A tryptophan on a strand, with helices and charged side chains nearby, marks the binding site on the target, a DUF4443 domain-containing protein from a Candidatus Bathyarchaeota archaeon.

Target sequence: MDPLSILKEIAGKVAPGRHPAYTEAHALMLLETIGSGIRIGRQQLSRELELGEGTIRTLVRRMKAIGLVETSRAGMSLTGDGMTFLETLGDLTWGCDLTAIPITVGSLNHAVLVRGAAPKVKCGLEQRDIAIIAGASGATTLVLDDQGLRMPGMETPIVESVHSLIIGKLGPRPGDVIIIGSSDDQILAEIAAKSAALKLLGN

Starting nanobody (VHH) sequence: QVQLVESGGGLVRTGGSLRLSCAASGSISRPPLMKWYRQAPGLQREWIATINKPGDPFYASSVEGRFTGSRENEETVYLYLNNLEPEDTAVYYCEVQLVFGRSSYWGQGTQVTVSS

Modelled complex:
Amino acid sequence: MDPLSILKEIAGKVAPGRHPAYTEAHALMLLETIGSGIRIGRQQLSRELELGEGTIRTLVRRMKAIGLVETSRAGMSLTGDGMTFLETLGDLTWGCDLTAIPITVGSLNHAVLVRGAAPKVKCGLEQRDIAIIAGASGATTLVLDDQGLRMPGMETPIVESVHSLIIGKLGPRPGDVIIIGSSDDQILAEIAAKSAALKLLGN
Amino acid sequence: QVQLVESGGGLVRTGGSLRLSCAASGSISRPPLMKWYRQAPGLQREWIATINKPGDPFYASSVEGRFTGSRENEETVYLYLNNLEPEDTAVYYCEVQLVFGRSSYWGQGTQVTVSS
Repeated sequence: MDPLSILKEIAGKVAPGRHPAYTEAHALMLLETIGSGIRIGRQQLSRELELGEGTIRTLVRRMKAIGLVETSRAGMSLTGDGMTFLETLGDLTWGCDLTAIPITVGSLNHAVLVRGAAPKVKCGLEQRDIAIIAGASGATTLVLDDQGLRMPGMETPIVESVHSLIIGKLGPRPGDVIIIGSSDDQILAEIAAKSAALKLLGN
Repeated sequence: QVQLVESGGGLVRTGGSLRLSCAASGSISRPPLMKWYRQAPGLQREWIATINKPGDPFYASSVEGRFTGSRENEETVYLYLNNLEPEDTAVYYCEVQLVFGRSSYWGQGTQVTVSS
């Protein structure tokens, strides 16, 4: 089961003549929210993800068709395959919200760790561009090596206080990449970071 | 329903040791991150340890060398508190992320009191 191919199948097909209302990151966030163990209906998902209920219904229908989600009168939940999808992806990448920190371009932040992705990172512009296309303020890319966390192309590691925060929040190992999406909207910060991380995983 | 229960706190003399545990029930997947925090009276909550998805532990400088965190199984982590000092007196909390980065849950905390 290749989790990137699954996300492309769920989110990659858009209705003819419509602007895309959602991305692979939205599909991922929908699965994550359903998998929280909280029985959630479409209205709550719509509020939490800032997606229309029609979009939620379309994504859920596709997730059910490939066996990731099941529904009942009590709400939605993941199937065993849905849990395996999240666990498989969670071996490659994970994230958290961050408060404002001095190295980012916005007040609200979401950070995503991508395991072993340092060789796939060039200068960080790809991540920033993905974030801006998603509607966020931008993204900050960090690479961890034996000398510490650094922005690509910078010789000096980031300041110790930020380094310690990221270590504690995400637990990276040398070779890992941190992508921090930034926005004045927390959902957009998360979409930006996850979109950039998914693209990086697929490179 | 996900529930987190911390336990193992208590009163201990300076130099003593305690083992804290955090048990998560109702989990539908292995938590990718499990973290320990503490809050002393009148202070802000302080991060003290993280155990990541592969099982690597990370520590705040204030406790490194004295505290050891481990993941014992899918639902339970421990925090071993050694060489305790009065300034370690706090309520200790665990935080687990139940799924990939989006949701986290907190326990109610367990009190640790270190007497001089």

All structures and outcomes here come from computer prediction, and none from experiment. Numbering is sequential along each chain and follows no antibody scheme. Each step makes substitutions in the template, the best design so far, and they carry forward only if the variant becomes the new template.

## Step 1: positions 28 and 50

The binder takes valine in place of Ile28, which rests on target Gly35 and Met83, and tyrosine in place of Thr50, which hydrogen-bonds to the backbone of target Gly168. The variant scores far below the template. No reliable complex emerges. Tyrosine may be too bulky so near the target backbone, though neither substitution is tested alone.

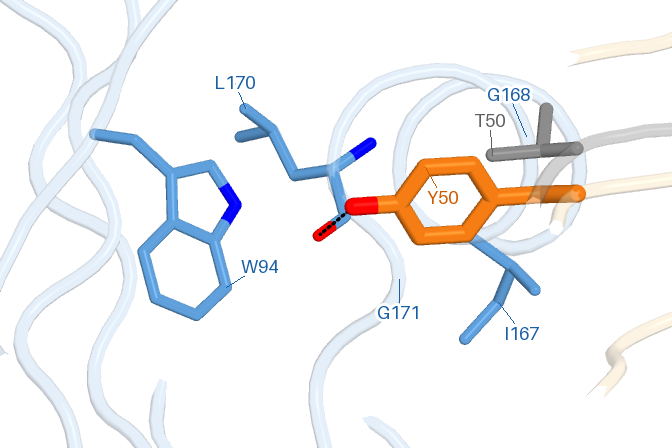
Tyrosine (orange) in place of Thr50 (gray), with target Ile167, Gly168 and Leu170 in blue. These views use one predicted model apiece and draw its polar contacts as dashes; the discussion ignores those that don't recur across predictions.

## Step 2: positions 30, 100 and 105

This step puts glycine in place of Arg30, lysine in place of Phe100 and methionine in place of Tyr105. Arg30 grazes target Glu87 and Asp91, Phe100 lies against target Leu28, Glu32, Thr93 and Trp94, and Tyr105 hydrogen-bonds to the backbone of target Ser36. Predicted affinity decreases sharply, and the binder's placement becomes uncertain. Burying lysine's charge among partly nonpolar neighbours is one plausible cause.

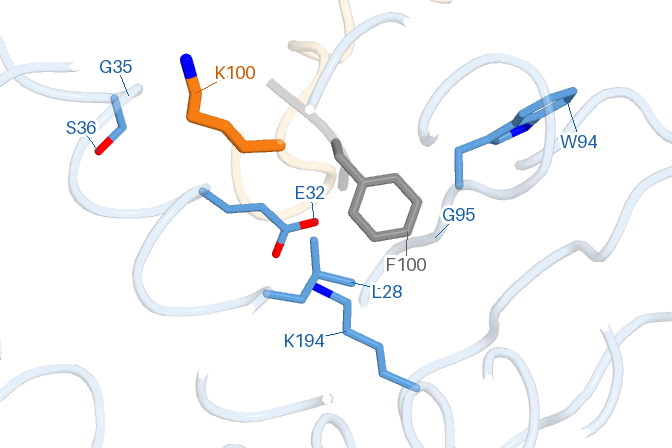
Lysine in place of Phe100, near target Leu28, Glu32 and Trp94.

## Step 3: positions 32, 33 and 56

The variant has leucine in place of Pro32, phenylalanine in place of Leu33 and serine in place of Asp56. Pro32 brushes target Trp94, Leu33 contacts target Trp94 and Leu170, and Asp56 forms a salt bridge with target Arg173. The set is predicted to be very harmful and yields no dependable pose. Crowding near the tryptophan and removal of the charge pair could both contribute.

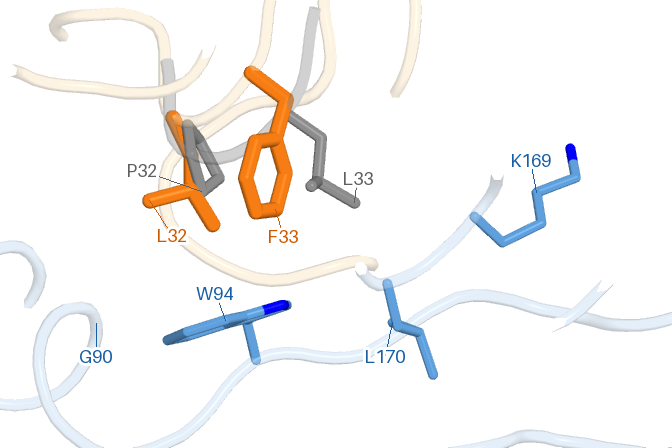
Leucine in place of Pro32 and phenylalanine in place of Leu33, beside target Trp94 and Leu170.

## Step 4: position 33

Phenylalanine in place of Leu33, the CDR1 residue against target Trp94 and Leu170, now comes alone. It scores far below the template, again without a settled pose. This substitution could therefore account for step 3. Both side chains are hydrophobic, so the ring's size or shape is the likely problem.

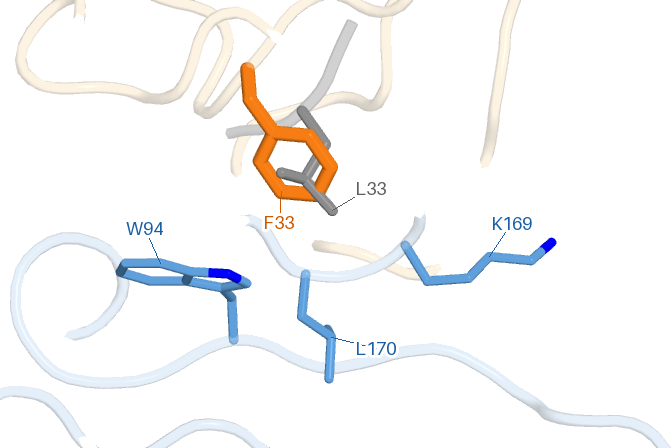
Phenylalanine in place of Leu33, with target Trp94, Lys169 and Leu170.

## Step 5: positions 28, 35 and 101

The binder receives histidine in place of Ile28 and glutamine in place of both Lys35 and Gly101. Ile28 meets target Gly35 and Met83, Lys35 hydrogen-bonds to the backbone of target Lys169, and Gly101 skims target Glu32, Gly95 and Cys96. By the model, this variant is much less likely to bind. It cannot be placed reliably, so contacts offer no explanation.

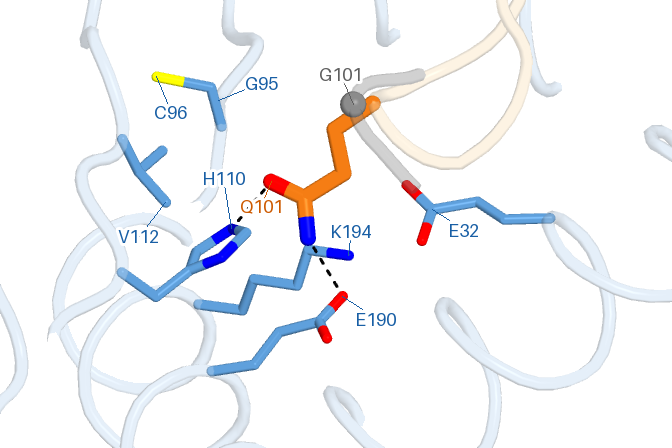
Glutamine in place of Gly101, near target Glu32, Gly95 and Cys96.

## Step 6: position 103

CDR3 takes leucine in place of Ser103, which only just reaches target Ser36. Predicted affinity increases, and the variant becomes the template. Leu103 sits against target Gly35, where the absence of a side chain probably leaves helix surface for leucine to cover. Binder Arg30 and Leu98 also gain contact with target Glu87, while binder Ile28 leaves target Met83.

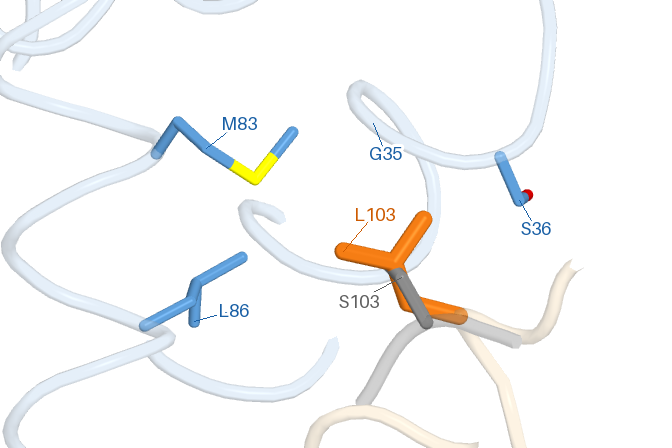
Leucine in place of Ser103 near target Gly35 and Ser36, with the old binder overlaid on the new pose.

## Step 7: positions 28 and 100

Proline in place of Ile28 accompanies histidine in place of Phe100. Ile28 now only grazes target Glu87, whereas Phe100 sits among target Leu28, Glu32, Thr93, Trp94, Val112 and Lys194. The pair is expected to hurt greatly, and no convincing complex forms. Taken with step 2, this suggests that the pocket disfavors polar side chains, although proline may share the blame.

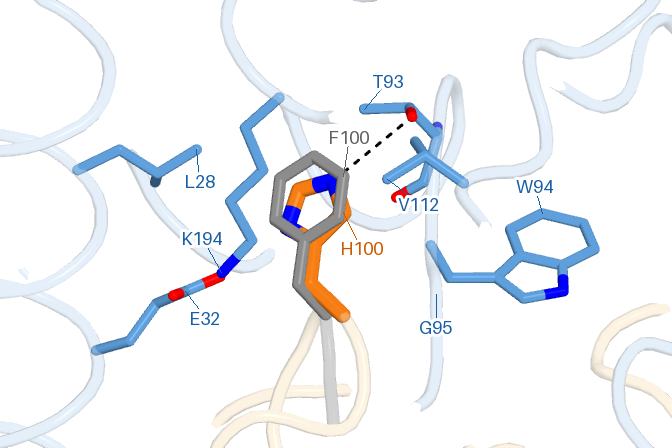
Histidine in place of Phe100, among target Leu28, Trp94 and Val112.

## Step 8: positions 29, 54 and 58

The substitutions are glycine in place of Ser29, tyrosine in place of Pro54 and glutamate in place of Phe58. Ser29 hydrogen-bonds to target Glu87, Pro54 touches target Arg173, and Phe58 covers target Ile167 and Gly171. The result scores far below the template. Tyr54 adds hydrogen bonds to target Arg115, Arg173 and Asp176, but Gly29 makes no lasting contact and Glu58 keeps only target Ile167. Those losses may outweigh the new bonds.

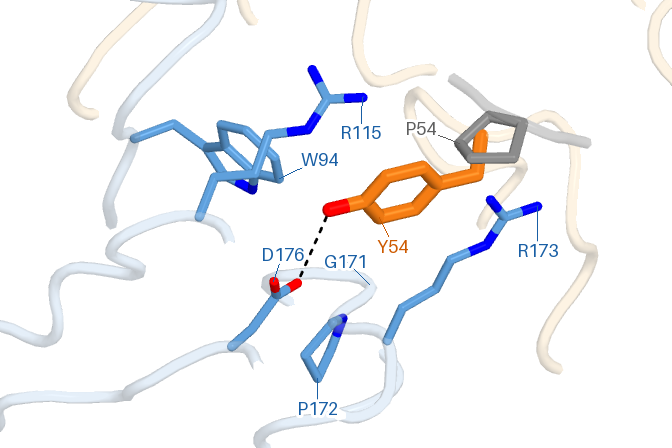
Tyrosine in place of Pro54, with target Arg115, Arg173 and Asp176.

## Step 9: positions 28 and 50

Here the binder has arginine in place of Ile28, at the fringe of target Glu87, and serine in place of Thr50, the partner of target Gly168. Predicted affinity decreases steeply. Ser50 keeps the hydrogen bond and Arg28 hardly engages, while binder Arg30 loses its hold on target Glu87 and Asp91. The new arginine may disturb its neighbour, or threonine's methyl group may matter.

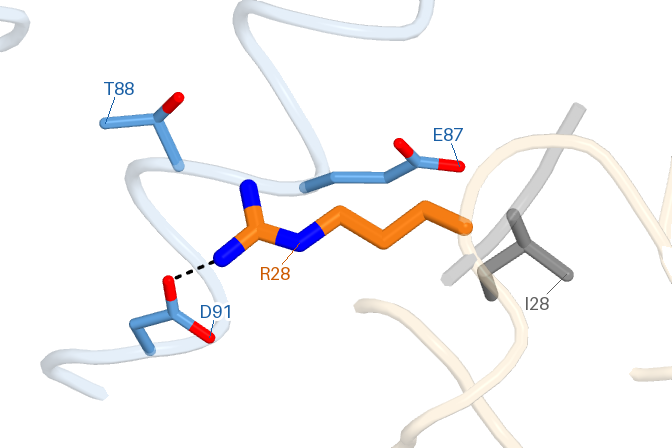
Arginine in place of Ile28, near target Glu87, Thr88 and Asp91.

## Step 10: positions 33 and 53

This variant carries histidine in place of Leu33, which contacts target Trp94 and Leu170, and glutamate in place of Lys53, which pairs with target Asp91. It is far less likely to bind, by the model, and its pose is unresolved. Histidine probably suits the nonpolar patch poorly, and glutamate could turn a salt bridge into repulsion.

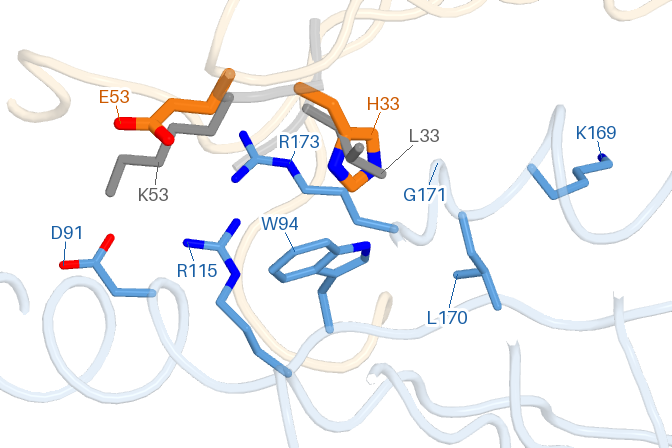
Histidine in place of Leu33 and glutamate in place of Lys53, with target Asp91, Trp94 and Leu170.

## Step 11: position 58

CDR2 takes isoleucine in place of Phe58, whose ring spans target Ile167 and Gly171. The substitution is predicted to be very harmful. Ile58 reaches only Gly171, and binder Lys53, Val99 and Phe100 lose polar contacts. Hydrophobicity alone seems insufficient here, and the broad ring may help seat the whole binder.

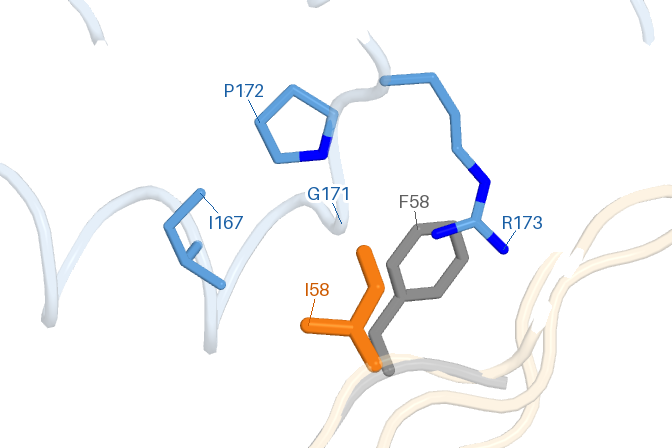
Isoleucine in place of Phe58 near target Ile167 and Gly171, with the old binder overlaid on the new pose.

## Step 12: positions 54, 97 and 100

This step combines tyrosine in place of Pro54, glycine in place of Gln97 and leucine in place of Phe100. Pro54 touches target Arg173, Gln97 hydrogen-bonds to the backbone of target Gly95, and Phe100 occupies the pocket beside target Trp94. The variant scores above the template and replaces it.

Tyr54 hydrogen-bonds to target Arg115, and Gly97 makes no stable contact. Leu100 retains most pocket contacts, and its backbone gains hydrogen bonds to target His110 and Lys194, perhaps because a smaller nonpolar residue lets the loop settle. No substitution can be credited alone, but Tyr54 now looks an unlikely cause of the loss in step 8.

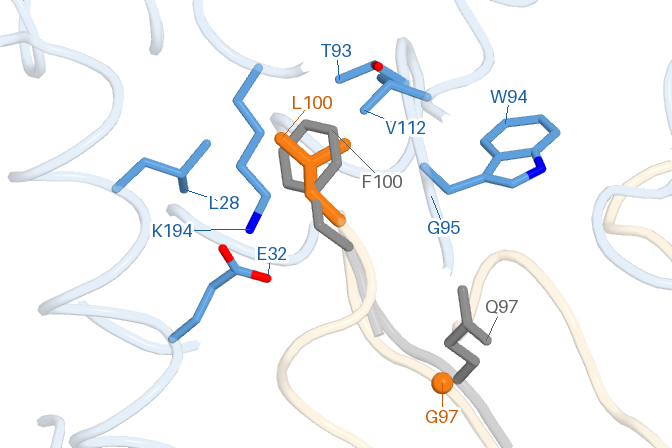
Leucine in place of Phe100 and glycine in place of Gln97, with target Leu28, Trp94 and Gly95.

## Step 13: positions 28, 29 and 32

CDR1 receives proline in place of Ile28, phenylalanine in place of Ser29 and arginine in place of Pro32. Ile28 and Ser29 contact target Glu87, and Pro32 rests on target Trp94. The set is predicted to be helpful and enters the template.

Pro28 meets target Met83, and Phe29 covers target Met83, Leu86 and Glu87. Arg32 keeps the tryptophan contact and forms salt bridges with target Glu87 and Asp91. Together they plausibly match the helix's mix of nonpolar and acidic side chains.

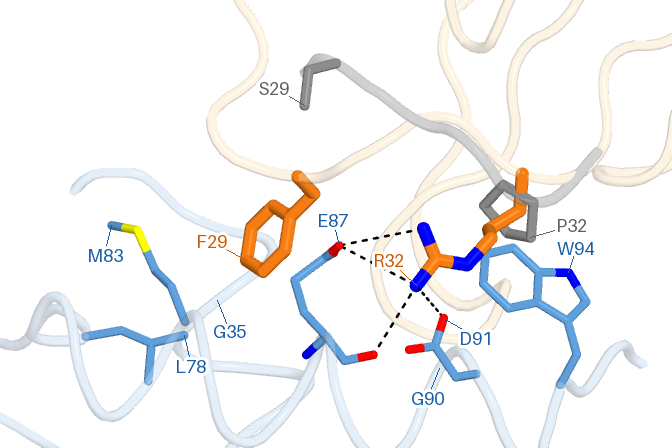
Phenylalanine in place of Ser29 and arginine in place of Pro32 near target Met83, Glu87 and Asp91, with the old binder overlaid on the new pose.

## Step 14: position 29

The sole substitution is proline in place of Phe29, which lies across target Met83, Leu86 and Glu87. Predicted affinity decreases greatly. Pro29 keeps the first two contacts, but target Glu87 loses both this packing and its salt bridge to binder Arg32. Proline probably covers too little of the helix or reshapes CDR1.

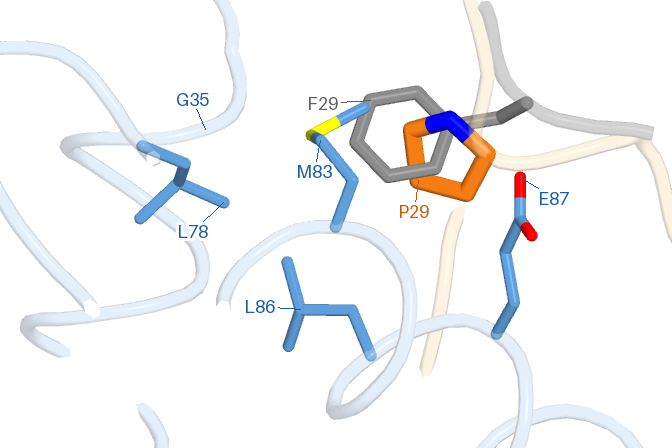
Proline in place of Phe29, beside target Met83, Leu86 and Glu87.

## Step 15: positions 57 and 99

The binder takes valine in place of Pro57, which has no regular target partner, and isoleucine in place of Val99, which touches target Glu32. The pair is expected to help and is carried forward. Ile99 extends the contact to target Gly35 and Ser36, while Val57 stays unengaged. The longer side chain is the likelier cause, though an effect of Val57 on CDR2 shape is not excluded.

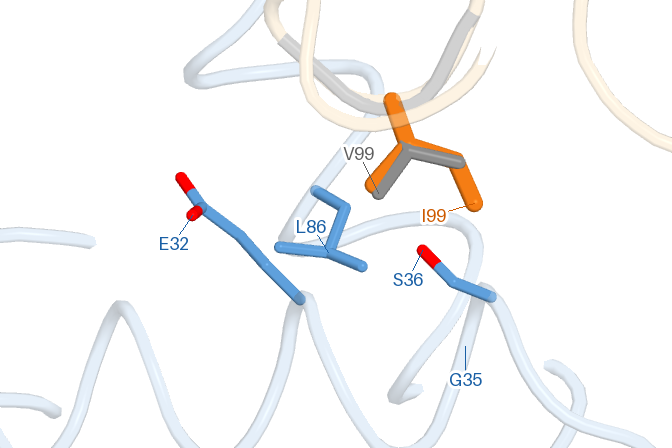
Isoleucine in place of Val99, with target Glu32, Gly35 and Ser36.

## Step 16: positions 97, 98 and 99

CDR3 has arginine in place of Gly97, proline in place of Leu98 and valine in place of Ile99. Gly97 and Leu98 brush target Trp94, and Ile99 lies along target Glu32, Gly35 and Ser36. The variant scores far below the template. None of the new residues makes firm contact, and binder Arg102 loses its salt bridge to target Glu32. Reduced packing and a loop distorted by proline may both contribute.

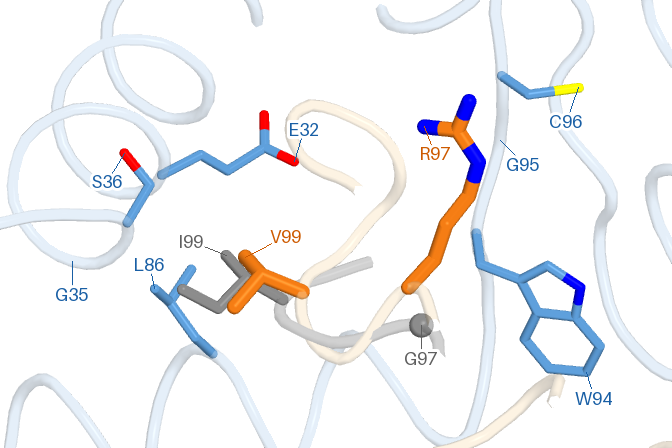
Arginine in place of Gly97 and valine in place of Ile99, near target Glu32, Leu86 and Gly95.

## The resulting design

The best design is the template from step 15, which scores far above the start and has a confidently predicted interface. It carries Pro28, Phe29, Arg32, Tyr54, Val57, Gly97, Ile99, Leu100 and Leu103.

Final sequence: QVQLVESGGGLVRTGGSLRLSCAASGSPFRPRLMKWYRQAPGLQREWIATINKYGDVFYASSVEGRFTGSRENEETVYLYLNNLEPEDTAVYYCEVGLILGRLSYWGQGTQVTVSS

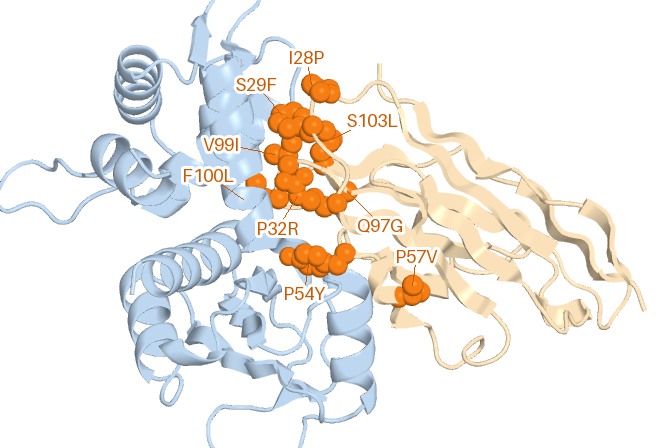
The final complex, with the target pale blue, the binder pale orange and side chains that differ from the start as orange spheres.

The predictions favor aliphatic side chains at the centre: binder Leu33 against target Trp94 and Leu170, binder Leu100 among target Leu28, Leu86 and Leu89, and binder Ile99 and Leu103 on the helix around target Ser36. They favor rings at binder positions 29, 54 and 58, over target Met83, Arg173 and Ile167 respectively.

Complementary charges complete the modelled interface. Binder Arg32, Lys53 and Arg102 meet the acidic target residues Glu87, Asp91, Glu32 and Glu190, and binder Asp56 pairs with target Arg173. Binder Lys35, Thr50 and Asn52 hydrogen-bond to the target backbone between Gly168 and Gly171.

By the model, the clearest things to avoid in the binder are phenylalanine at 33, isoleucine at 58 and proline at 29, each tested alone. Combined substitutions argue more tentatively against polar residues at 100, charge reversal at 53 and replacing Thr50.